The site on this target, a MurR/RpiR family transcriptional regulator from Alcaligenes, poses a problem of mixed chemistry. Opposite charges, amides, leucines and a tyrosine lie along its helices and loops, so a binder must pair polar groups while covering greasy patches.

Target sequence: MVTTKRTRRISPEAESPRSTPQAMLARIRSLLLTMGVASQRIGEFVINYPAEVVHMSVSEVAERTQCSEGSVVGFCKLLGATGFQQLKISLAQQIVQPVQ

Starting nanobody: QVQLQESGGGLVQAGGSLRLSCAASGSSFRILNAGWYRQAPGKQRELVAHSYSVPTTKYADSVKGRFTISRDNAKNTVYLQMNSLKPEDTAVYYCNAKILTLSGSEYNYWGQGTQVTVSS

Predicted starting complex, target first:
């Protein structure tokens, strides 16, 4: 049996994901279904392989997702990043987990 | 809530082929990754094939070259093409999918299973 529990408490405007630095992956998950088809493929790839993406170029992500480089840059901008390098920095910060 | 429904199982002679389908139904979701697992009587459920993102797919060694997993996101359906079937492929085949919902939550679902029987 799959047990699901939604414990996320999102107050309107007071605790938006943008104000909580945990969470480029959480931001991607929250927005993915609102994105176009290319961005959904890119976001799925990032969600499945975040540590790998940190070591990739924009061209490598585009090739792996069968999208254009412009689509990868556009995906980053949808998330509030200025480009792919900033996305990677945000992912790297999240992959370095808080002390257990 | 999402449901997974397998179909396409049945009885087939050794050397034959079957195509399994796993349809996900529900509102406002995306399959993040999905796969097929099988369980023979008295045995543990084991991996057959799991597709993460294009192009990454894992296959059990016993099925490599004979089975191919694919996914049609427009139909929210995962397929397993099974060729060159052997009696040892006889099992109940289960679909597993990790599902992302509109709220950004991830859930794992299993289907009810479909029987594949390969006669010698």
């Amino acid at each position: 049996m799959v047990t699901t529990k939604r414990t996320r408490r999102i107050s309107p405007e007071a605790e938006s994901p943008r104000s909580t630095p945990q969470a480029m992956l959480a931001r991607i998950r929250s927005l993915l279904l609102t994105m176009g088809v290319a961005s959904q493929r890119i976001g799925e790839f990032v969600i499945n392989y975040p540590a790998e993406v940190v070591h990739m170029s924009v061209s490598e992500v585009a090739e792996r997702t069968q999208c254009s480089e412009g689509s990868v840059v556009g995906f980053c901008k949808l998330l509030g990043a200025t480009g792919f390098q900033q996305l990677k920095i945000s992912l790297a910060q999240q992959i370095v987990q808080p002390v257990q | 809530q999402v449901q997974l429904q397998e179909s396409g199982g049945g009885l087939v002679q050794a050397g034959g082929s079957l195509r399994l389908s796993c349809a996900a139904s529900g509102s406002s979701f995306r399959i993040l990754n999905a796969g097929w697992y099988r369980q023979a009587p008295g045995k543990q459920r084991e991996l057959v094939a799991h597709s993460y993102s294009v192009p990454t797919t894992k296959y059990a060694d016993s099925v490599k070259g004979r089975f191919t997993i694919s996914r049609d996101n427009a139909k929210n359906t995962v397929y397993l093409q099974m060729n060159s079937l052997k009696p040892e492929d006889t099992a109940v085949y289960y679909c597993n999918a990790k599902i992302l919902t509109l709220s950004g939550s991830e859930y794992n679902y299993w289907g009810q299973g479909t029987q594949v029987t390969v006669s010698s």

Structures and outcomes here are all computed, with each edit assessed from a modelled complex and nothing measured. Numbering runs sequentially along each chain, without an antibody scheme. Residues belong to the binder unless marked as the target's. Each trial edits the reference, the best design so far, and its edits carry forward only if it becomes the new reference.

## Trial 1: positions 28, 100, 107

Leucine goes in place of Ser28, arginine in place of Leu100 and phenylalanine in place of Tyr107. Ser28 grazes target Leu33, Leu100 packs against target Arg29 and Leu32, and Tyr107 hydrogen-bonds to target Arg6. The variant ranks far lower, with no reliable pose. Arg100 may be repelled by target Arg29, and phenylalanine lacks tyrosine's hydrogen-bonding hydroxyl.

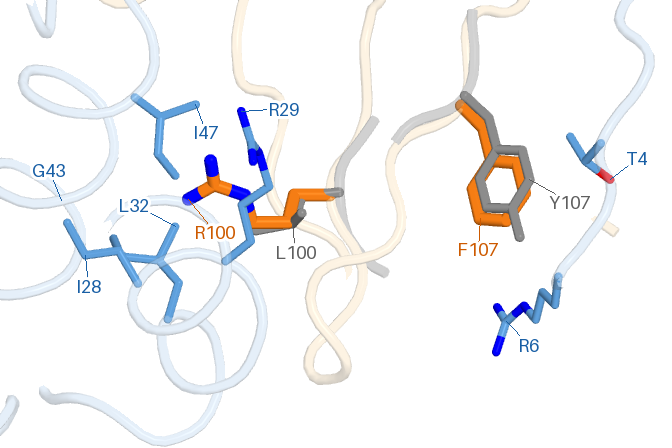
Phe107 and Arg100 overlaid on the reference pose near target Arg6, Arg29 and Leu32, with old side chains gray, new ones orange and target residues blue. In every panel, a dashed line is a polar contact in that particular model; only those that persist from model to model count as bonds in the text.

## Trial 2: positions 29, 52, 102

Arginine appears in place of both Phe29 and Tyr52, and proline in place of Leu102. Phe29 brushes target Leu33, while Leu102 rests on it. Tyr52 lies against target Tyr49 and has a backbone hydrogen bond with target Asn48. By the model, this design is much less likely to bind, and its placement is uncertain. Added charge beside hydrophobic surfaces could be responsible, as could proline's constraint on CDR3.

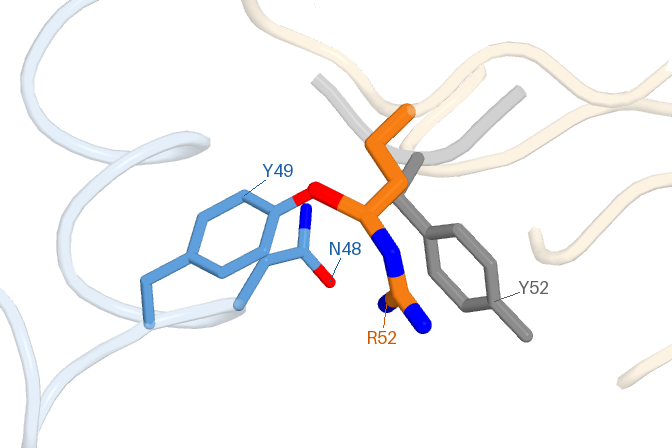
Arginine in place of Tyr52, with target Asn48 and Tyr49.

## Trial 3: positions 31, 102, 107

The edits are leucine in place of Ile31, aspartate in place of Leu102 and threonine in place of Tyr107. The old residues respectively skim target Glu44, cover target Leu33 and hydrogen-bond to target Arg6. The set is predicted to be very harmful, and no dependable complex emerges. A carboxylate is plausibly a poor partner for the target's leucine.

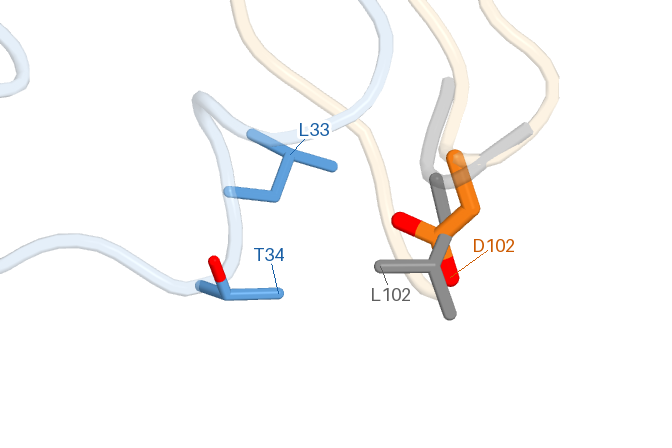
Asp102 overlaid on the reference pose, near target Leu33 and Thr34.

## Trial 4: positions 31, 53, 56

Here histidine stands in place of Ile31, aspartate in place of Ser53 and valine in place of Thr56. Ile31 hardly reaches target Glu44, Ser53 meets target Phe45 and hydrogen-bonds to target Asn48, and Thr56 leans on target Tyr49. The result is computed to be strongly unfavorable, without a trustworthy pose. Asp53 might bring negative charge too near target Glu44.

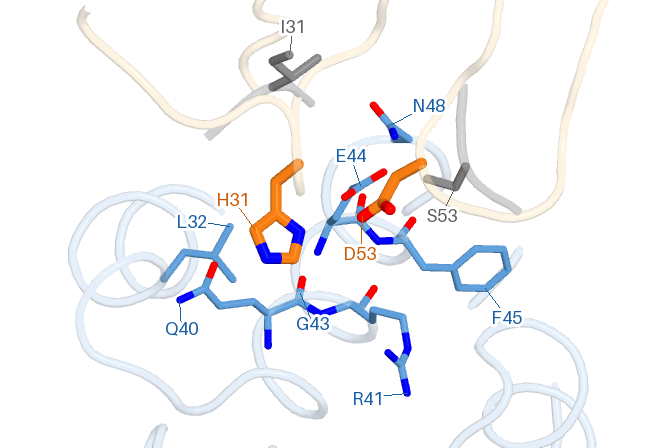
Asp53 and His31 overlaid on the reference pose, near target Glu44, Phe45 and Asn48.

## Trial 5: positions 29, 55, 56

Leucine goes in place of Phe29, glycine in place of Pro55 and aspartate in place of Thr56. The outgoing residues respectively graze target Leu33, pack against target Arg64 and lean on target Tyr49. This design ranks higher and becomes the reference.

Asp56 hydrogen-bonds to target Tyr49, whose hydroxyl is a natural partner for a carboxylate. Leu29 remains peripheral, Gly55 has no lasting contact, and Ser53 loses its bond to target Asn48. The new bond, perhaps aided by a more flexible CDR2, may explain the gain, though no edit is isolated.

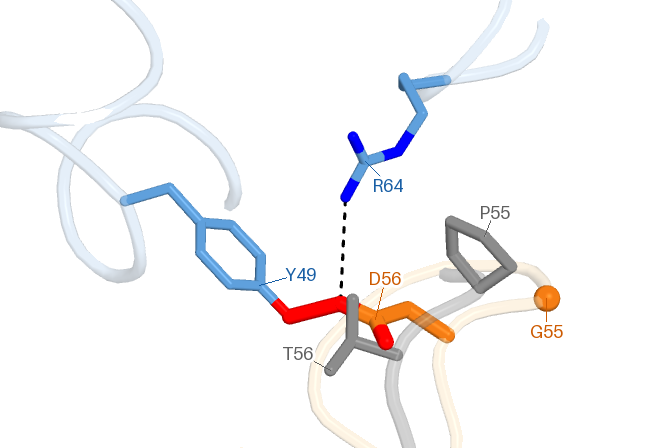
Asp56 and Gly55 in place of threonine and proline, with target Tyr49 and Arg64.

## Trial 6: positions 32, 53, 56

This trial puts tyrosine in place of Leu32, threonine in place of Ser53 and asparagine in place of Asp56. Leu32 packs against target Glu44 and Ile47, with a backbone hydrogen bond to target Asn48. Ser53 has only glancing contacts, and Asp56 bonds to target Tyr49. The model finds binding far less likely and cannot place the nanobody reliably. Tyrosine may crowd the helix, and neutral asparagine is a weaker acceptor than aspartate.

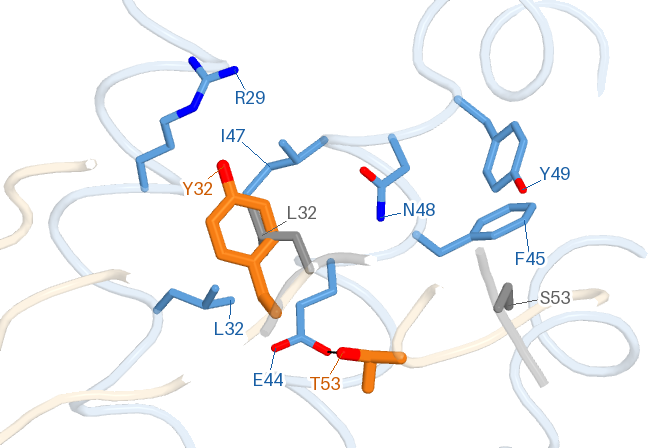
Tyr32 and Thr53, with target Glu44, Ile47, Asn48 and Tyr49.

## Trial 7: positions 33, 102

Proline comes in place of Asn33, which hydrogen-bonds to target Asn48, and tryptophan in place of Leu102, which covers target Leu33. The pair is predicted to be very harmful, leaving the pose unresolved. Proline may distort CDR1, or the indole may be too bulky for this patch.

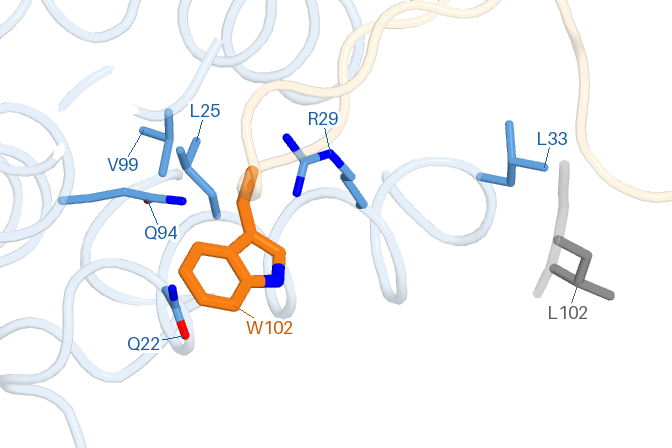
Trp102 overlaid on the reference pose, near target Arg29 and Leu33.

## Trial 8: positions 30, 32, 53

The variant carries leucine in place of Arg30, threonine in place of Leu32 and tryptophan in place of Ser53. Arg30 forms a salt bridge with target Glu44 and both packs against and hydrogen-bonds to target Gln40. Leu32 meets target Glu44, Ile47 and Asn48, while Ser53 touches the target lightly. It ranks far below the reference, with no credible docking. Leucine can make neither of Arg30's polar bonds, one likely cost.

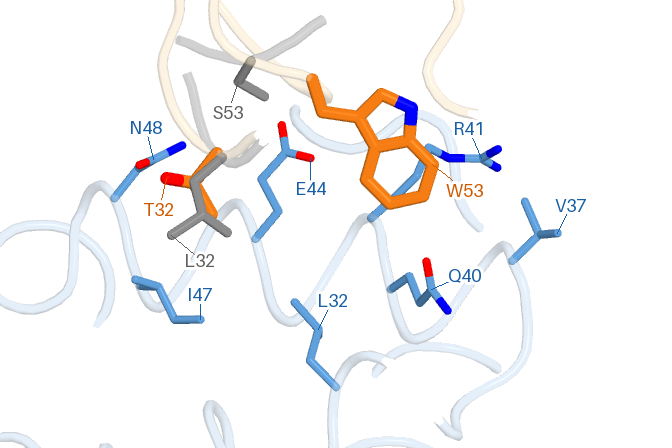
Trp53 and Thr32 overlaid on the reference pose, near target Glu44, Ile47 and Asn48.

## Trial 9: positions 56, 104, 106

Glycine goes in place of Asp56, proline in place of Gly104 and methionine in place of Glu106. Asp56 bonds to target Tyr49, Gly104 skims target Arg29 and Ser30, and Glu106 lies along target Arg29 in a salt bridge. The change is computed to be highly unfavorable, and the binding geometry is uncertain. Removing both carboxylates probably costs a polar anchor in each of two loops.

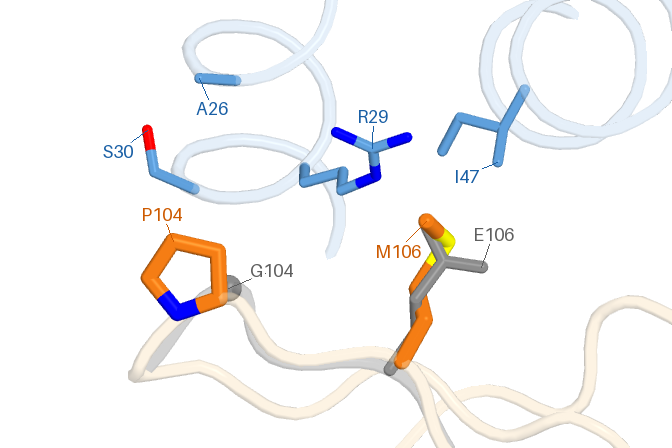
Met106 and Pro104 overlaid on the reference pose, near target Arg29 and Ser30.

## Trial 10: positions 53, 54, 101

The edits are aspartate in place of Ser53, tyrosine in place of Val54 and tryptophan in place of Thr101. Ser53 brushes target Glu44, Phe45, Tyr49 and Arg64, Val54 packs against target Gln66, and Thr101 grazes target Leu33. Binding is much less likely, by the model, which settles on no pose. Charge at 53 or the two large rings could be at fault.

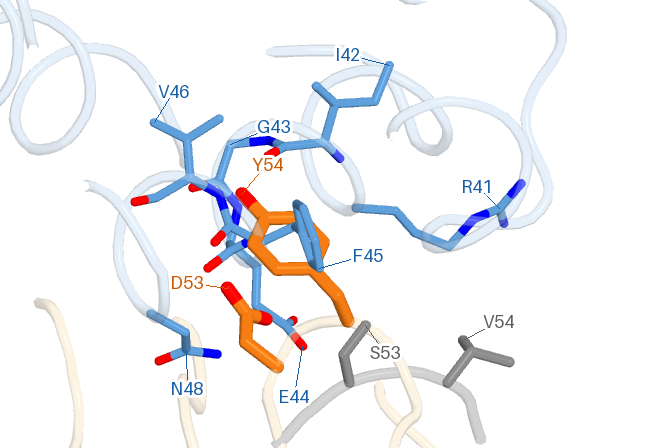
Tyr54 and Asp53 overlaid on the reference pose, near target Glu44, Phe45 and Asn48.

## Trial 11: positions 52, 106

Isoleucine stands in place of Tyr52, which has a backbone hydrogen bond with target Asn48, and aspartate in place of Glu106, which packs and pairs with target Arg29. The edits are predicted to be helpful, and both enter the reference.

Ile52 keeps the backbone bond and adds packing against target Asn48 and Tyr49. Asp106 retains the salt bridge without the packing, and Leu32 slips off target Glu44. A compact, branched side chain may fit better at 52, although the two edits' contributions cannot be separated.

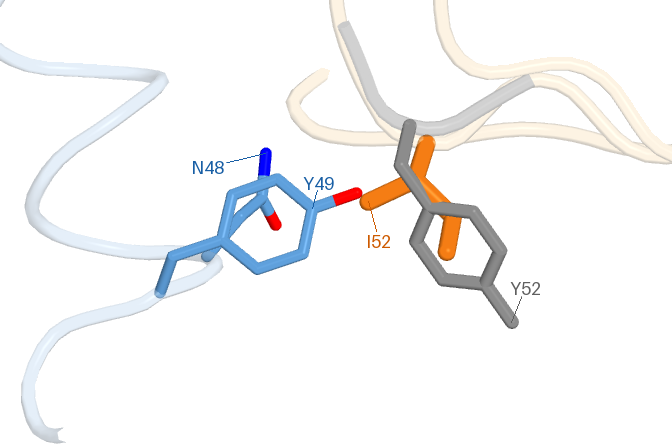
Isoleucine in place of Tyr52, with target Asn48 and Tyr49.

## Trial 12: positions 28, 33

Threonine comes in place of Ser28, at the fringe of target Leu33, and arginine in place of Asn33, hydrogen-bonded to target Asn48. The design ranks much lower.

Thr28 makes no persistent contact, and Arg33 rests against target Asn48 without a hydrogen bond. Ile52 loses its backbone bond there too, while Arg30 shifts its packing from target Leu32 and Gln40 to target Leu33. The cost may lie in this wider rearrangement, which cannot be pinned on either edit.

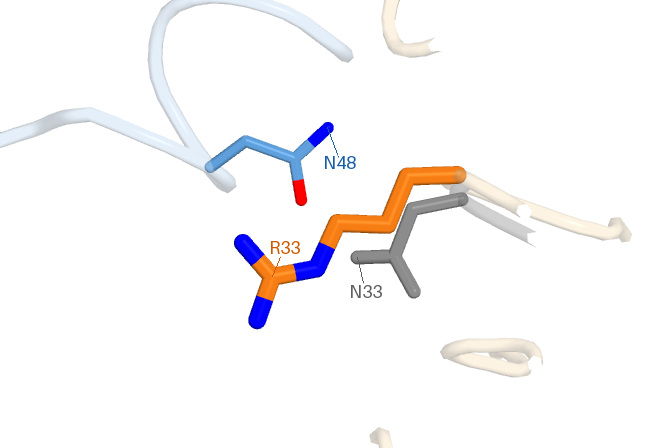
Arginine in place of Asn33, with target Asn48.

## Trial 13: positions 33, 100, 101

Arginine goes in place of Asn33, and isoleucine in place of both Leu100 and Thr101. Asn33 bonds to target Asn48, Leu100 packs against target Arg29 and Leu32, and Thr101 grazes target Leu33. The combination is computed to be favorable and becomes the reference.

Both isoleucines keep their predecessors' contacts, and Arg33 only brushes target Asn48. Ser53 gains packing and a hydrogen bond with target Tyr49, and Leu32 returns to target Glu44. Packing is lost between Arg30 and target Leu32, Leu32 and target Ile47, and Val54 and target Gln66. The loops may be seated better overall, but the local contacts do not explain why. Given trial 12, Arg33's effect appears to depend on its companions.

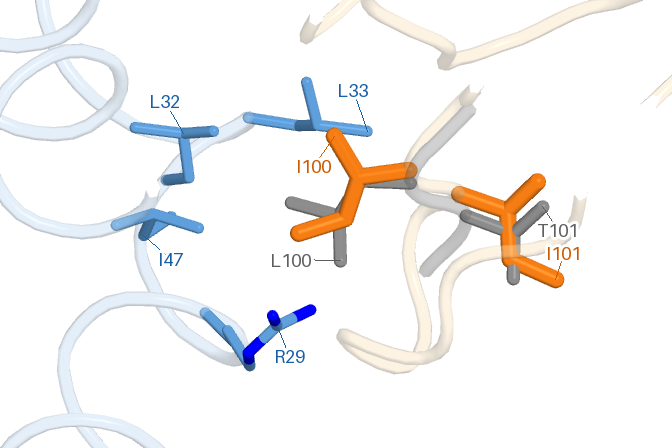
Isoleucine in place of Leu100 and Thr101, with target Arg29, Leu32 and Leu33.

## Trial 14: positions 52, 53, 102

This trial puts leucine in place of Ile52, arginine in place of Ser53 and valine in place of Leu102. Ile52 packs against target Asn48 and Tyr49, Ser53 packs and bonds with that tyrosine, and Leu102 covers target Leu33. The variant is far less likely to bind, by the model.

Leu52 trades its packing for a backbone hydrogen bond with target Tyr49. Arg53 makes one too and lies against target Phe45 and Tyr49, but approaches the like charge of target Arg64. Val102 merely skims target Ser30 and Leu33. Repulsion and thinner packing probably outweigh the new bonds.

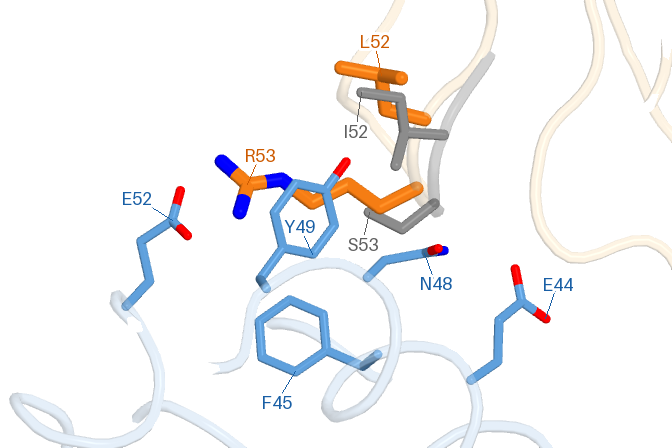
Arg53 and Leu52, with target Phe45, Asn48 and Tyr49.

## Trial 15: positions 31, 56, 100

Aspartate appears in place of Ile31, asparagine in place of Asp56 and leucine in place of Ile100. Ile31 borders target Glu44, Asp56 packs and bonds with target Tyr49, and Ile100 rests on target Arg29 and Leu32. The edits are predicted to be very harmful, and no convincing pose results. Leu100 served in earlier references, so suspicion falls more on an acid beside target Glu44 or the charge lost at 56.

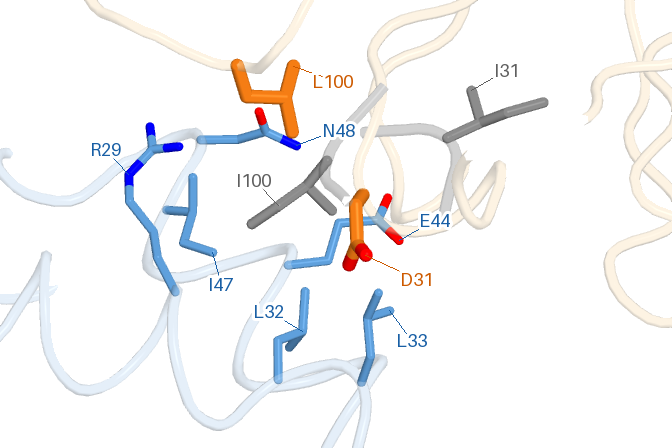
Leu100 and Asp31 overlaid on the reference pose, near target Arg29, Leu32 and Glu44.

## Trial 16: positions 29, 30, 52

Tyrosine goes in place of both Leu29 and Arg30, and valine in place of Ile52. Leu29 grazes target Leu33, Arg30 holds target Gln40 and Glu44, and Ile52 packs against target Asn48 and Tyr49. This variant falls far down the ranking.

Tyr29 stays peripheral, and Val52 keeps the packing and adds a backbone bond with target Asn48. Tyr30 lies against target Leu32, Gln40 and Glu44 and hydrogen-bonds to the glutamate, but cannot form a salt bridge. Leu32 and Val54 regain packing, yet Leu32 and Ser53 lose their hydrogen bonds and Ile100 leaves target Arg29. Extra packing seems a poor exchange for these interactions.

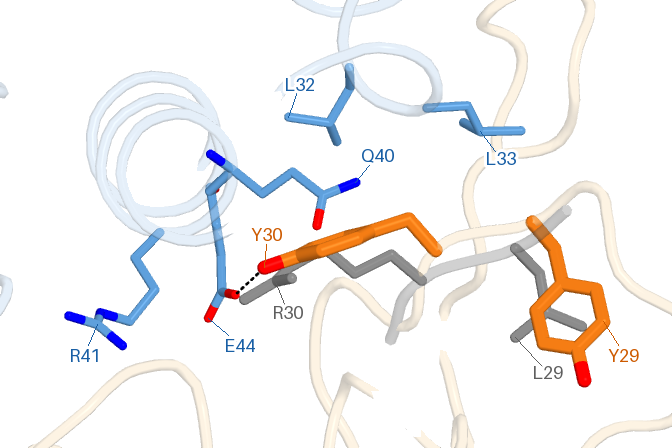
Tyrosine in place of Arg30 and Leu29, with target Leu33, Gln40 and Glu44.

## Trial 17: positions 31, 32, 53

The edits are phenylalanine in place of Ile31, methionine in place of Leu32 and glycine in place of Ser53. Ile31 skims target Glu44, Leu32 packs against it with a backbone bond to target Asn48, and Ser53 bonds to target Tyr49. The outcome is computed to be strongly unfavorable, with the nanobody's position in doubt. Glycine removes the hydroxyl, and the larger CDR1 residues may fit the helix poorly.

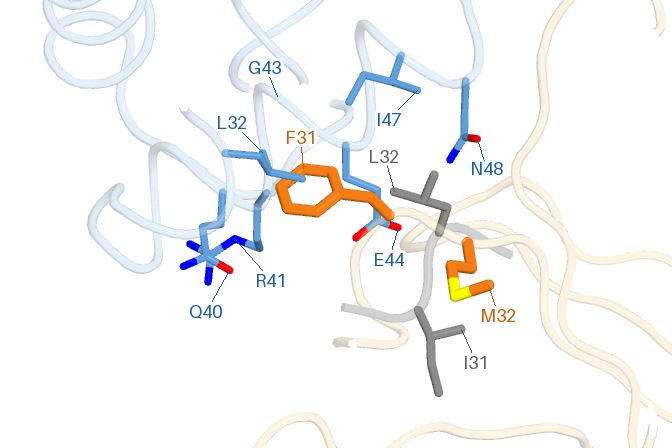
Phe31 and Met32 overlaid on the reference pose, near target Glu44, Ile47 and Asn48.

## Trial 18: positions 52, 100

Leucine stands in place of Ile52, which packs against target Asn48 and Tyr49, and valine in place of Ile100, which spans target Arg29 and Leu32. By the model, binding becomes much less likely.

Leu52 keeps only target Tyr49, Val100 keeps only target Arg29, and Ser53 loses its hydrogen bond. New packing by Arg30 on target Leu32 and by Leu32 on target Ile47 does not compensate. Shape and reach appear to matter even among similar hydrophobic residues.

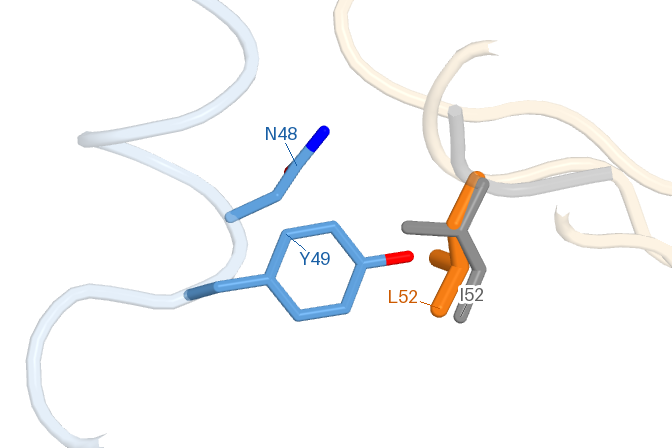
Leucine in place of Ile52, with target Asn48 and Tyr49.

## Trial 19: positions 30, 32, 56

Lysine goes in place of Arg30, proline in place of Leu32 and asparagine in place of Asp56. The old residues respectively engage target Gln40 and Glu44, target Glu44 and Asn48, and target Tyr49. The design ranks far lower and yields no reliable complex. Lysine may struggle to bridge two partners, proline may disrupt the backbone bond, and asparagine again removes a charge.

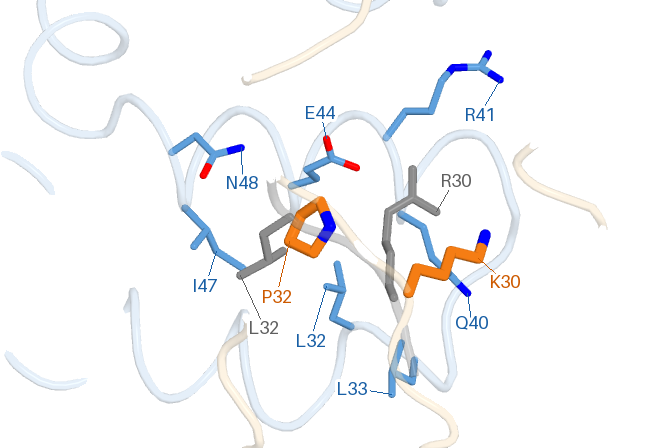
Lys30 and Pro32 overlaid on the reference pose, near target Gln40, Glu44 and Asn48.

## What the predictions favor

The best design comes from trial 13 and ranks far above the start, with a confidently predicted interface. It carries Leu29, Gly55 and Asp56 from trial 5, Ile52 and Asp106 from trial 11, and Arg33, Ile100 and Ile101 from trial 13.

Final sequence: QVQLQESGGGLVQAGGSLRLSCAASGSSLRILRAGWYRQAPGKQRELVAHSISVGDTKYADSVKGRFTISRDNAKNTVYLQMNSLKPEDTAVYYCNAKIIILSGSDYNYWGQGTQVTVSS

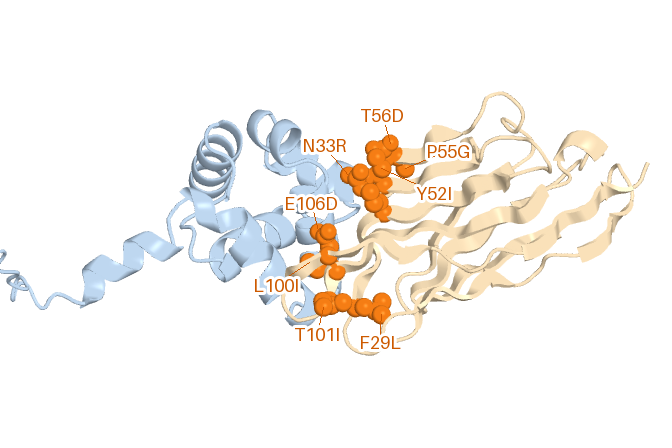
The whole final complex, with the target pale blue, the binder pale orange and side chains that differ from the start as orange spheres.

The predictions favor complementary charges: Arg30 and framework Arg71 pair with target Glu44, and an acid at 106 pairs with target Arg29. Arg30 also holds target Gln40. Target Tyr49 suits small hydrogen-bonding partners, Ser53 and Asp56. Medium-sized aliphatic side chains supply the packing, with Leu32 against target Glu44, Ile52 against target Asn48 and Tyr49, Ile100 across target Arg29 and Leu32, and Leu102 on target Leu33.

The model disfavors designs that remove these charges, put charge at 53, 100 or 102, shorten the side chains at 100 or 102, or introduce prolines or tryptophans into the loops. Every trial combines edits, so these preferences remain inferences about individual positions.